# Designing a minibinder against Erythrobacter heme oxygenase

The target is heme oxygenase from Erythrobacter.

Target sequence: MRKAGGWDTLENYARFLKLQHAARQPVEAWLGLNAHSRDRPPNQTGLIAQDLAQLGLAPLATDETFAIAGTRTGQEDDLALGVAWVLAGSSLGNLSIAGEIRRCGNAQWPTAFLSDPAMLEFWKRLRAKLENSASEARIDAASRAAIAVFDHFLTHTKRPATARTAAVAEA

Starting binder sequence: SLEALAREAEELAAEGDFDGLQRAILRLFKEVFREMFRGRRRSGRRSRRDRRRFDKAEKFQGRFLAGEPDPEEVLEAAREILRA

Co-folded model of the target and the binder:
């Protein structure tokens, strides 16, 4: 039996949007500081906030920062490619999620984030650039950055165990 | 290789080692990324198989960022990437 996704009810969809905003905000800030403008994907936290506002909700407040361990001066362009690949490479999956929302009878839910045409256009350009040969140094730096972004998202999208609360309840 | 990482993911899922499975997923994405970045040969194009593999990885990447996938979703994605 297939498990339900995190967008099967409006409540779950809102939680998904809040988690996506919280995860993307510090990464977008990092790109703003470190990426050349031509290599910077469109920000999507504004679109997520817009979708949440249509639901009567606000994004989660956060002051978390995003950093990539072992960064050397001069690697910013290579690191930015890896970060951009993770954010933009999700575009087909996001469209698939938007399609599921419509097929399940929820076409009235706001999906500006999931259906963002600007990110899809950026992804097409980035994918074409990635098909060119690159030095091993660029590949290694971009890969390290990509892994850092994936790890960052895992910490935001995991449901944390409430071990402290559970231990108190059993005591 | 992608094949070796897919076998490792199957082992980790069968053992119920979900933290290990998540690390294997990250290594799988790293290898997909490295394959994309190596580019095509000067005189040729990427094969239909490579193109299908990248397309499937891109679709799964979005679902991975959307939330922690369960072990069966991870295994199916790895198999689809290998079979493509």

All structures and outcomes described here are computed predictions, plausible but not confirmed by measurement.

## Charged contacts near target R127 and E136

Trial 1 changes R to Y at position 34 and E to R at position 58 of the binder. In this variant, binding is predicted to be about as strong as in the starting design, so neither edit is kept. On helix 2, Y34 trades salt bridges with target E136 and D140 for a hydrogen bond to E136. On helix 3, R58 loses the salt bridge to target R127 but stays against W123 and hydrogen-bonds to S91 and the G89 backbone. The new contacts may offset the lost charge pairs.

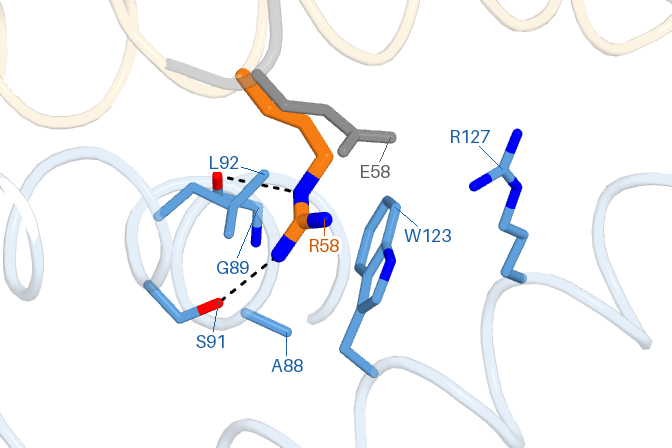
E to R at position 58, with the old side chain in gray, the new one in orange, and target residues including G89, S91, W123 and R127 in blue. Only one of the repeated predictions is pictured each time, with dashes for its possible hydrogen bonds; some don't hold up in repeat predictions, and the text doesn't count them.

Trial 2 changes E to D at position 58. Per the model, this probably leaves affinity about the same, and the starting design stays. The shorter acid still pairs with target R127 and rests against W123, and it also meets L92. With the same charge and similar partners, side-chain length seems to matter little.

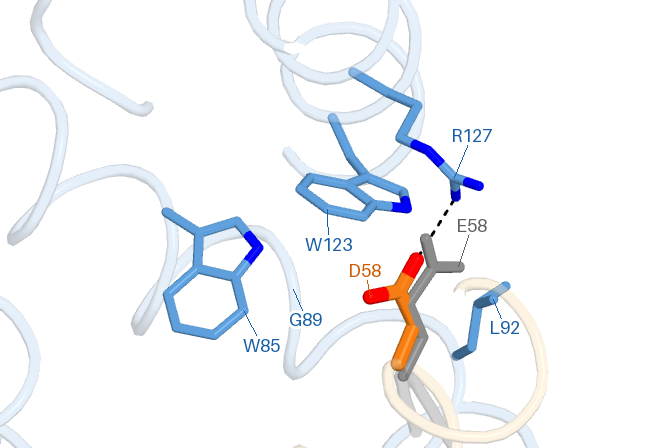
E to D at position 58, beside target L92, W123 and R127.

Trial 3 changes Q to L at position 22 and R to L at position 34, both on helix 2. When you put these into the binder, predicted affinity holds, and neither is carried forward. L22 only grazes target L154, where glutamine sits more closely. L34 keeps its contact with target I139 but cannot pair with E136 or D140, again suggesting that those salt bridges are dispensable.

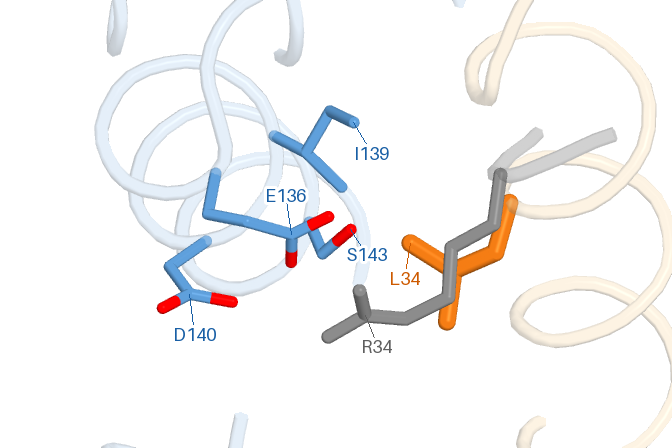
R to L at position 34, near target E136, I139 and D140.

## The binder loop and the surface around target W85

Trial 4 changes F to Y at position 18 and E to A at position 68. In this variant, modelled binding is stronger than in the starting design, making it the best design so far. Position 18, on helix 2, has no lasting target contact with either side chain. Loop position 68 brushes target T157 and K158 before the edit, and L154 as well afterward. Binder R46 gains a salt bridge with target E131, but the contacts at the edited positions do not explain the gain.

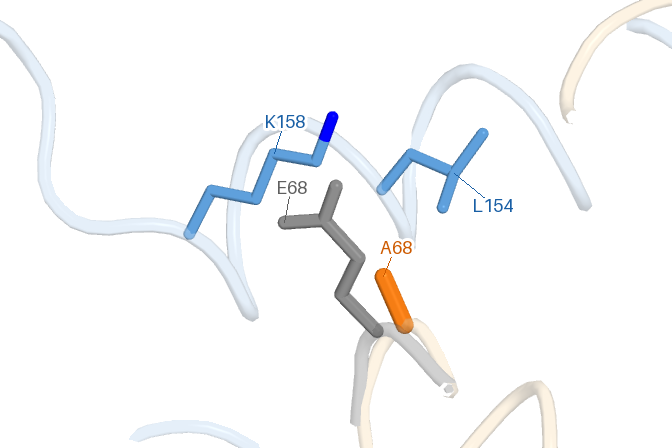
E to A at position 68, near target L154 and K158.

Trial 5 changes M to L at position 36 and E to V at position 73. Per the model, the pair probably lowers affinity relative to the best design so far, and it is dropped. On helix 2, L36 keeps methionine's contact with target L130 and adds W85, while position 73 on helix 4 touches target A4 either way. Nearby, binder R34 loses its salt bridge to target E136, and binder F37 leaves target A134. The branched leucine may disturb how helix 2 sits, though neither edit is tested alone.

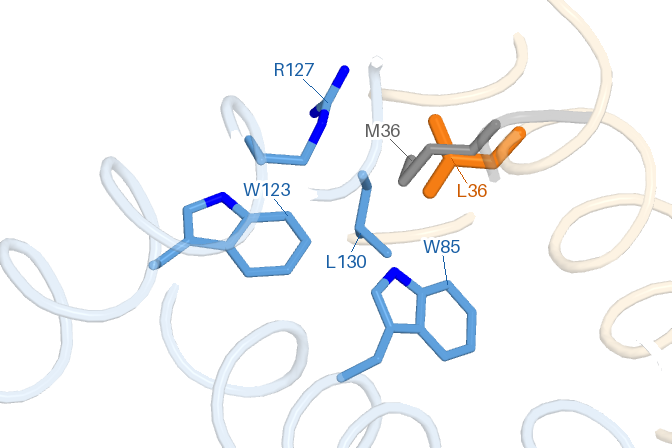
M to L at position 36, among target W85, W123, R127 and L130.

Trial 6 changes F to L at position 33, on helix 2. With this edit in the binder, predicted affinity rises, giving a new best design so far. Phenylalanine lies against target W85, A142 and S143, whereas leucine keeps only W85 and A142. Since no contact is added, the smaller, more flexible side chain may simply fit this largely nonpolar site more easily, given its present neighbors.

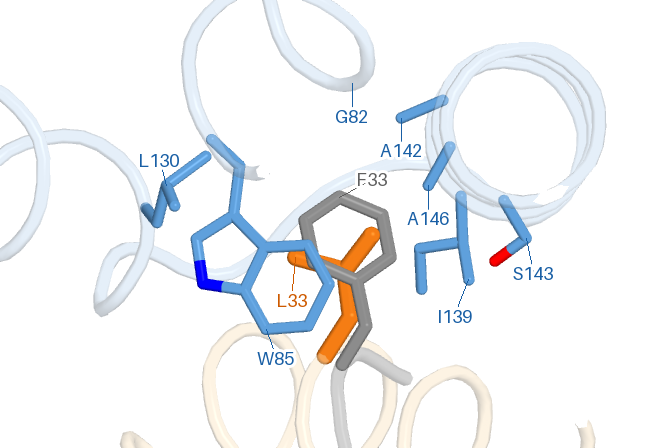
F to L at position 33, with target W85, A142 and S143.

Trial 7 changes K to A at position 30 and L to F at position 33. This variant is expected to bind about as strongly as the best design so far, which keeps K30 and L33. Position 30 shifts its contact from target S143 to I147. The restored ring reaches target L130 and S143 as well as W85 and A142. Given trial 6, phenylalanine should carry a cost, so trimming the lysine one helical turn away may make room for it or compensate independently.

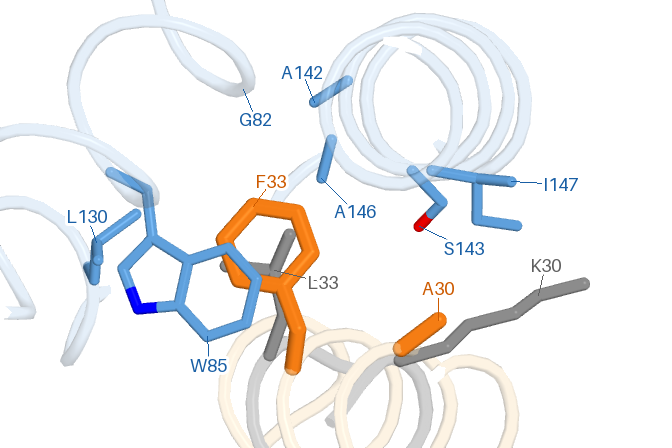
L to F at position 33 and K to A at position 30, near target W85, L130, S143 and I147.

Trial 8 changes V to T at position 32 and E to N at position 58. Per the model, these edits probably boost affinity, and both join the best design so far. On helix 2, T32 settles against target W85, which valine only skims, and neighboring binder L33 gains target L130. N58 remains against target W123 but gives up a hydrogen bond to it, contact with G89 and the R127 salt bridge. A neutral amide may be easier to bury beside tryptophan than an acid, but the credit cannot be divided between the edits.

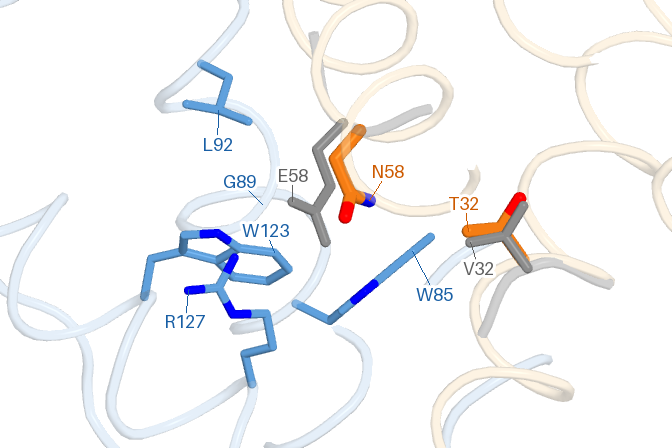
E to N at position 58 and V to T at position 32, with target W85, W123 and R127.

## The nonpolar patches at target F150 and L130, and their rims

Trial 9 changes F to Y at position 29 and E to A at position 72. When you put both into the binder, predicted affinity falls sharply, and they are discarded. Position 72, on helix 4, has no stable target contact in either form. Y29 on helix 2 still meets target F150, but binder T32, L33 and M36 lose their respective contacts with target W85, L130 and W123. A plausible cause is that the added hydroxyl suits this nonpolar site poorly and unsettles the helix's packing.

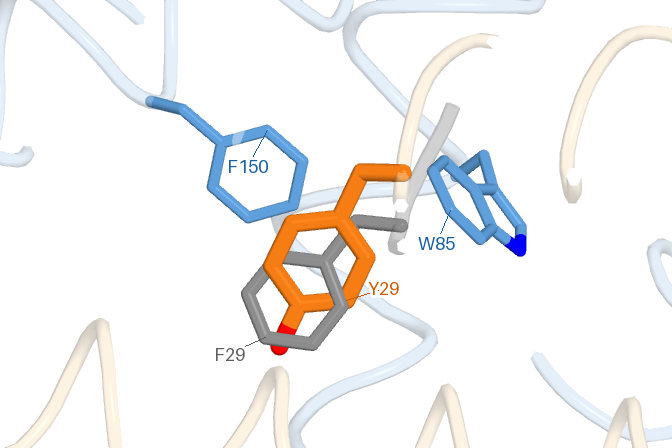
F to Y at position 29, beside target W85 and F150.

Trial 10 changes F to M at position 37 and D to Y at position 70. In this variant, computed binding roughly matches the best design so far, so neither edit is adopted. Near the end of helix 2, M37 preserves the ring's contacts with target L130, A134, R138, I139 and A142, and its backbone hydrogen-bonds to that of A134. Loop residue Y70 newly reaches target K3 and A4. Position 37 appears not to need an aromatic ring.

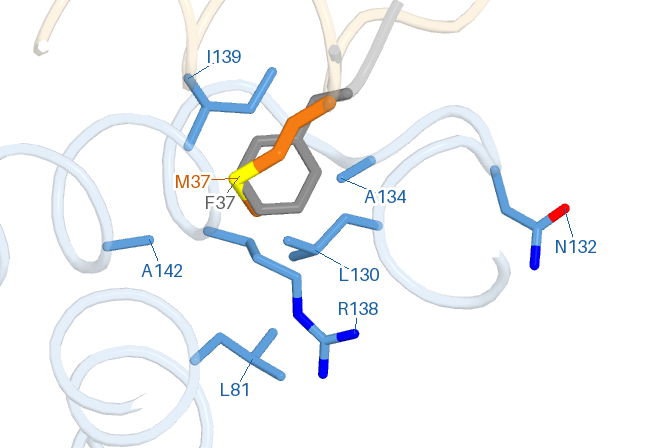
F to M at position 37, among target L130, A134, I139 and A142.

Trial 11 changes D to Q at position 19 and Q to H at position 61. Per the model, this probably lowers affinity by a large margin, and the edits are dropped. Position 19 makes no persistent contact in either design. On helix 3, Q61 hydrogen-bonds to the backbones of target W85 and V86. Histidine keeps only the V86 bond, although it adds packing against target V86, G89 and S90. Its rigid ring probably cannot reproduce the amide's geometry, though the lost charge at position 19 could also contribute.

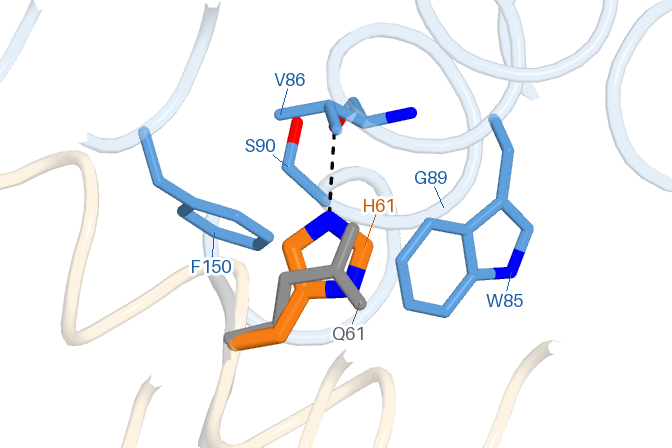
Q to H at position 61, with target W85, V86, G89, S90 and F150.

Trial 12 changes S to R at position 47, on helix 3. When you make this edit, predicted affinity holds, and serine stays. Serine has no regular partner on the target, and arginine only just reaches target E131. Elsewhere, binder D19 and R23 gain salt bridges to target K158 and D151, while binder T32 and L33 lose some packing, with no evident net benefit.

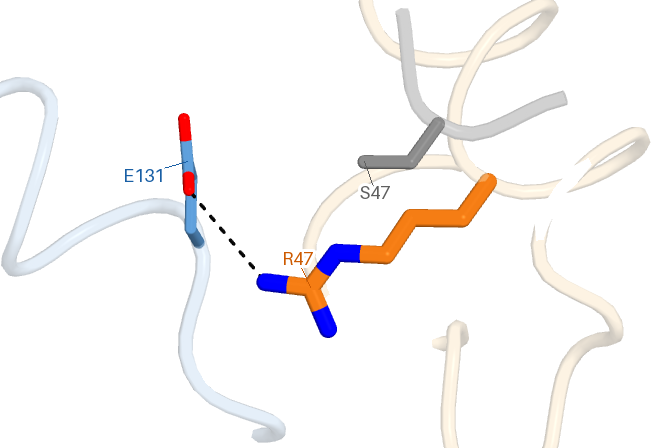
S to R at position 47, near target E131.

Trial 13 changes F to Y at position 37 and K to T at position 59. In this variant, predicted binding is far weaker than in the best design so far, and neither edit is kept. Position 59 on helix 3 touches target L92 before and after. Y37 retains most of phenylalanine's contacts but loses target A142, and binder R38 comes away from target I139. Placing a hydroxyl in a mostly hydrophobic pocket may be costly, although an effect from position 59 cannot be excluded.

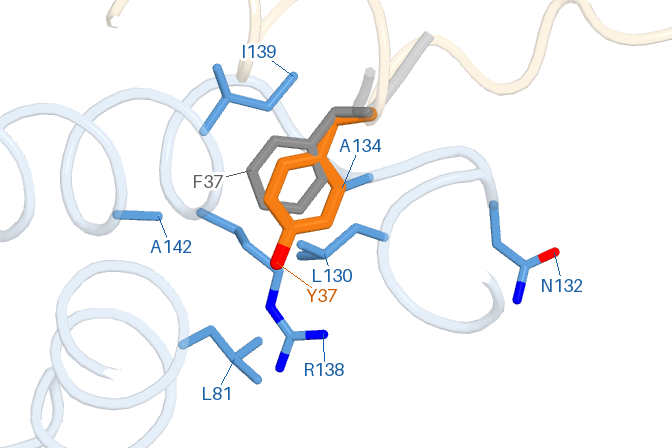
F to Y at position 37, among target L130, A134, I139 and A142.

Trial 14 changes F to R at position 29 and E to D at position 72. The model points to a steep drop in affinity, so the best design so far stands. Position 72 again has no lasting contact. R29 still lies against target F150, but the binder shifts on the target, and its T32 and L33 lose target W85 and L130, as in trial 9. Together, these trials suggest that position 29 tolerates polar groups poorly, whether charged or neutral.

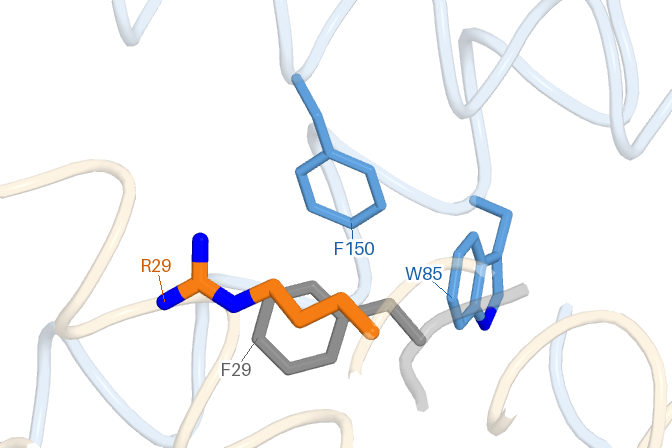
F to R at position 29, beside target W85 and F150.

Trial 15 changes L to F at position 26 and F to L at position 37, both on helix 2. When you put these into the binder, predicted affinity rises, and the variant becomes the best design so far. F26 keeps leucine's contact with target F150, now with a broader, aromatic face. L37 holds target L130, A134 and I139, releases R138 and A142, and forms a backbone hydrogen bond with A134. Methionine makes that bond in trial 10 without a gain, so the bond alone is an unlikely explanation. A better fit at either position could be responsible.

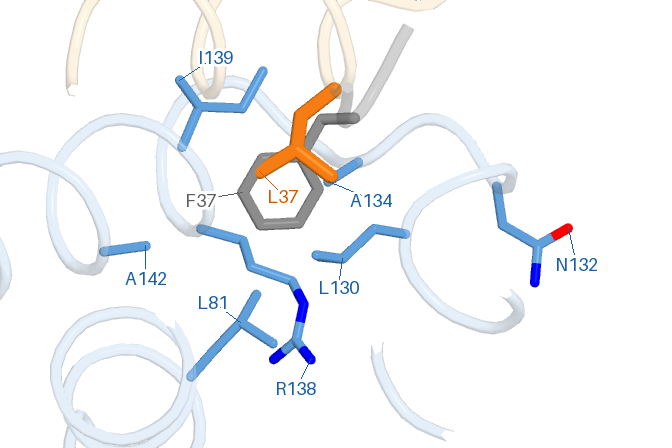
F to L at position 37, among target L130, A134 and I139.

Trial 16 changes K to T at position 30 and R to I at position 38, both on helix 2. In this variant, modelled binding is about as strong as in the best design so far, and the edits are not kept. T30 touches target S143 and I147, as lysine does. I38 forfeits the salt bridge to target E136 and only brushes S133 and I139. Binder R34 gains a hydrogen bond to target S143, which may compensate.

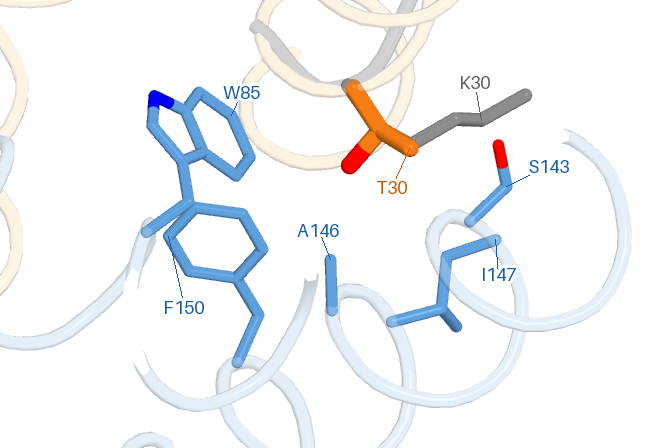
K to T at position 30, near target S143 and I147.

## The whole interface

The best design overall comes from trial 15 and is predicted to bind far better than the starting design. Its new residues are Y18, F26, T32, L33, L37, N58 and A68.

Final binder sequence: SLEALAREAEELAAEGDYDGLQRAIFRLFKETLREMLRGRRRSGRRSRRDRRRFDKANKFQGRFLAGAPDPEEVLEAAREILRA

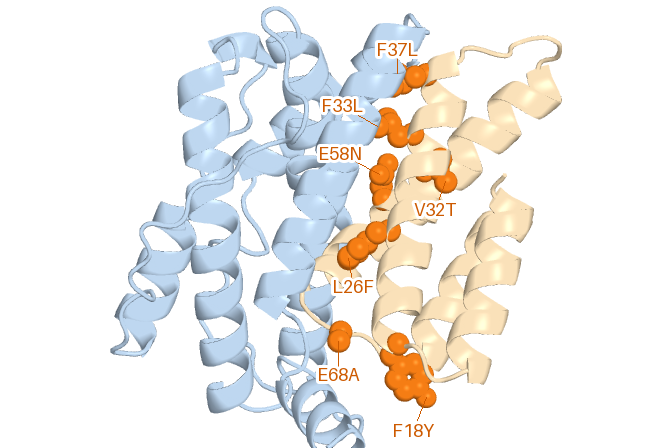
The final complex, with the target in pale blue, the binder in pale orange and side chains that differ from the start as orange spheres.

The predictions favor a hydrophobic stripe along binder helix 2, with phenylalanines at positions 26 and 29 against target F150, leucine at 33 against target W85 and L130, and leucine at 37 among target L130, A134 and I139. Of the retained edits, only leucine at 33 shows its benefit in isolation.

On helix 3, they favor glutamine at 61, hydrogen-bonded to the backbone of target W85 and V86. Position 58 accepts either charge, though the best design has asparagine there, together with threonine at 32. Binder F54 and L65 add nonpolar packing against target W123 and F153, respectively, but no trial tests them.

Salt bridges from binder positions 34, 38 and 58 appear replaceable, and extra contacts alone do not ensure a predicted gain. The changes to avoid, each seen alongside a second edit, are tyrosine or arginine at 29, tyrosine at 37, histidine at 61 and, less severely, leucine at 36.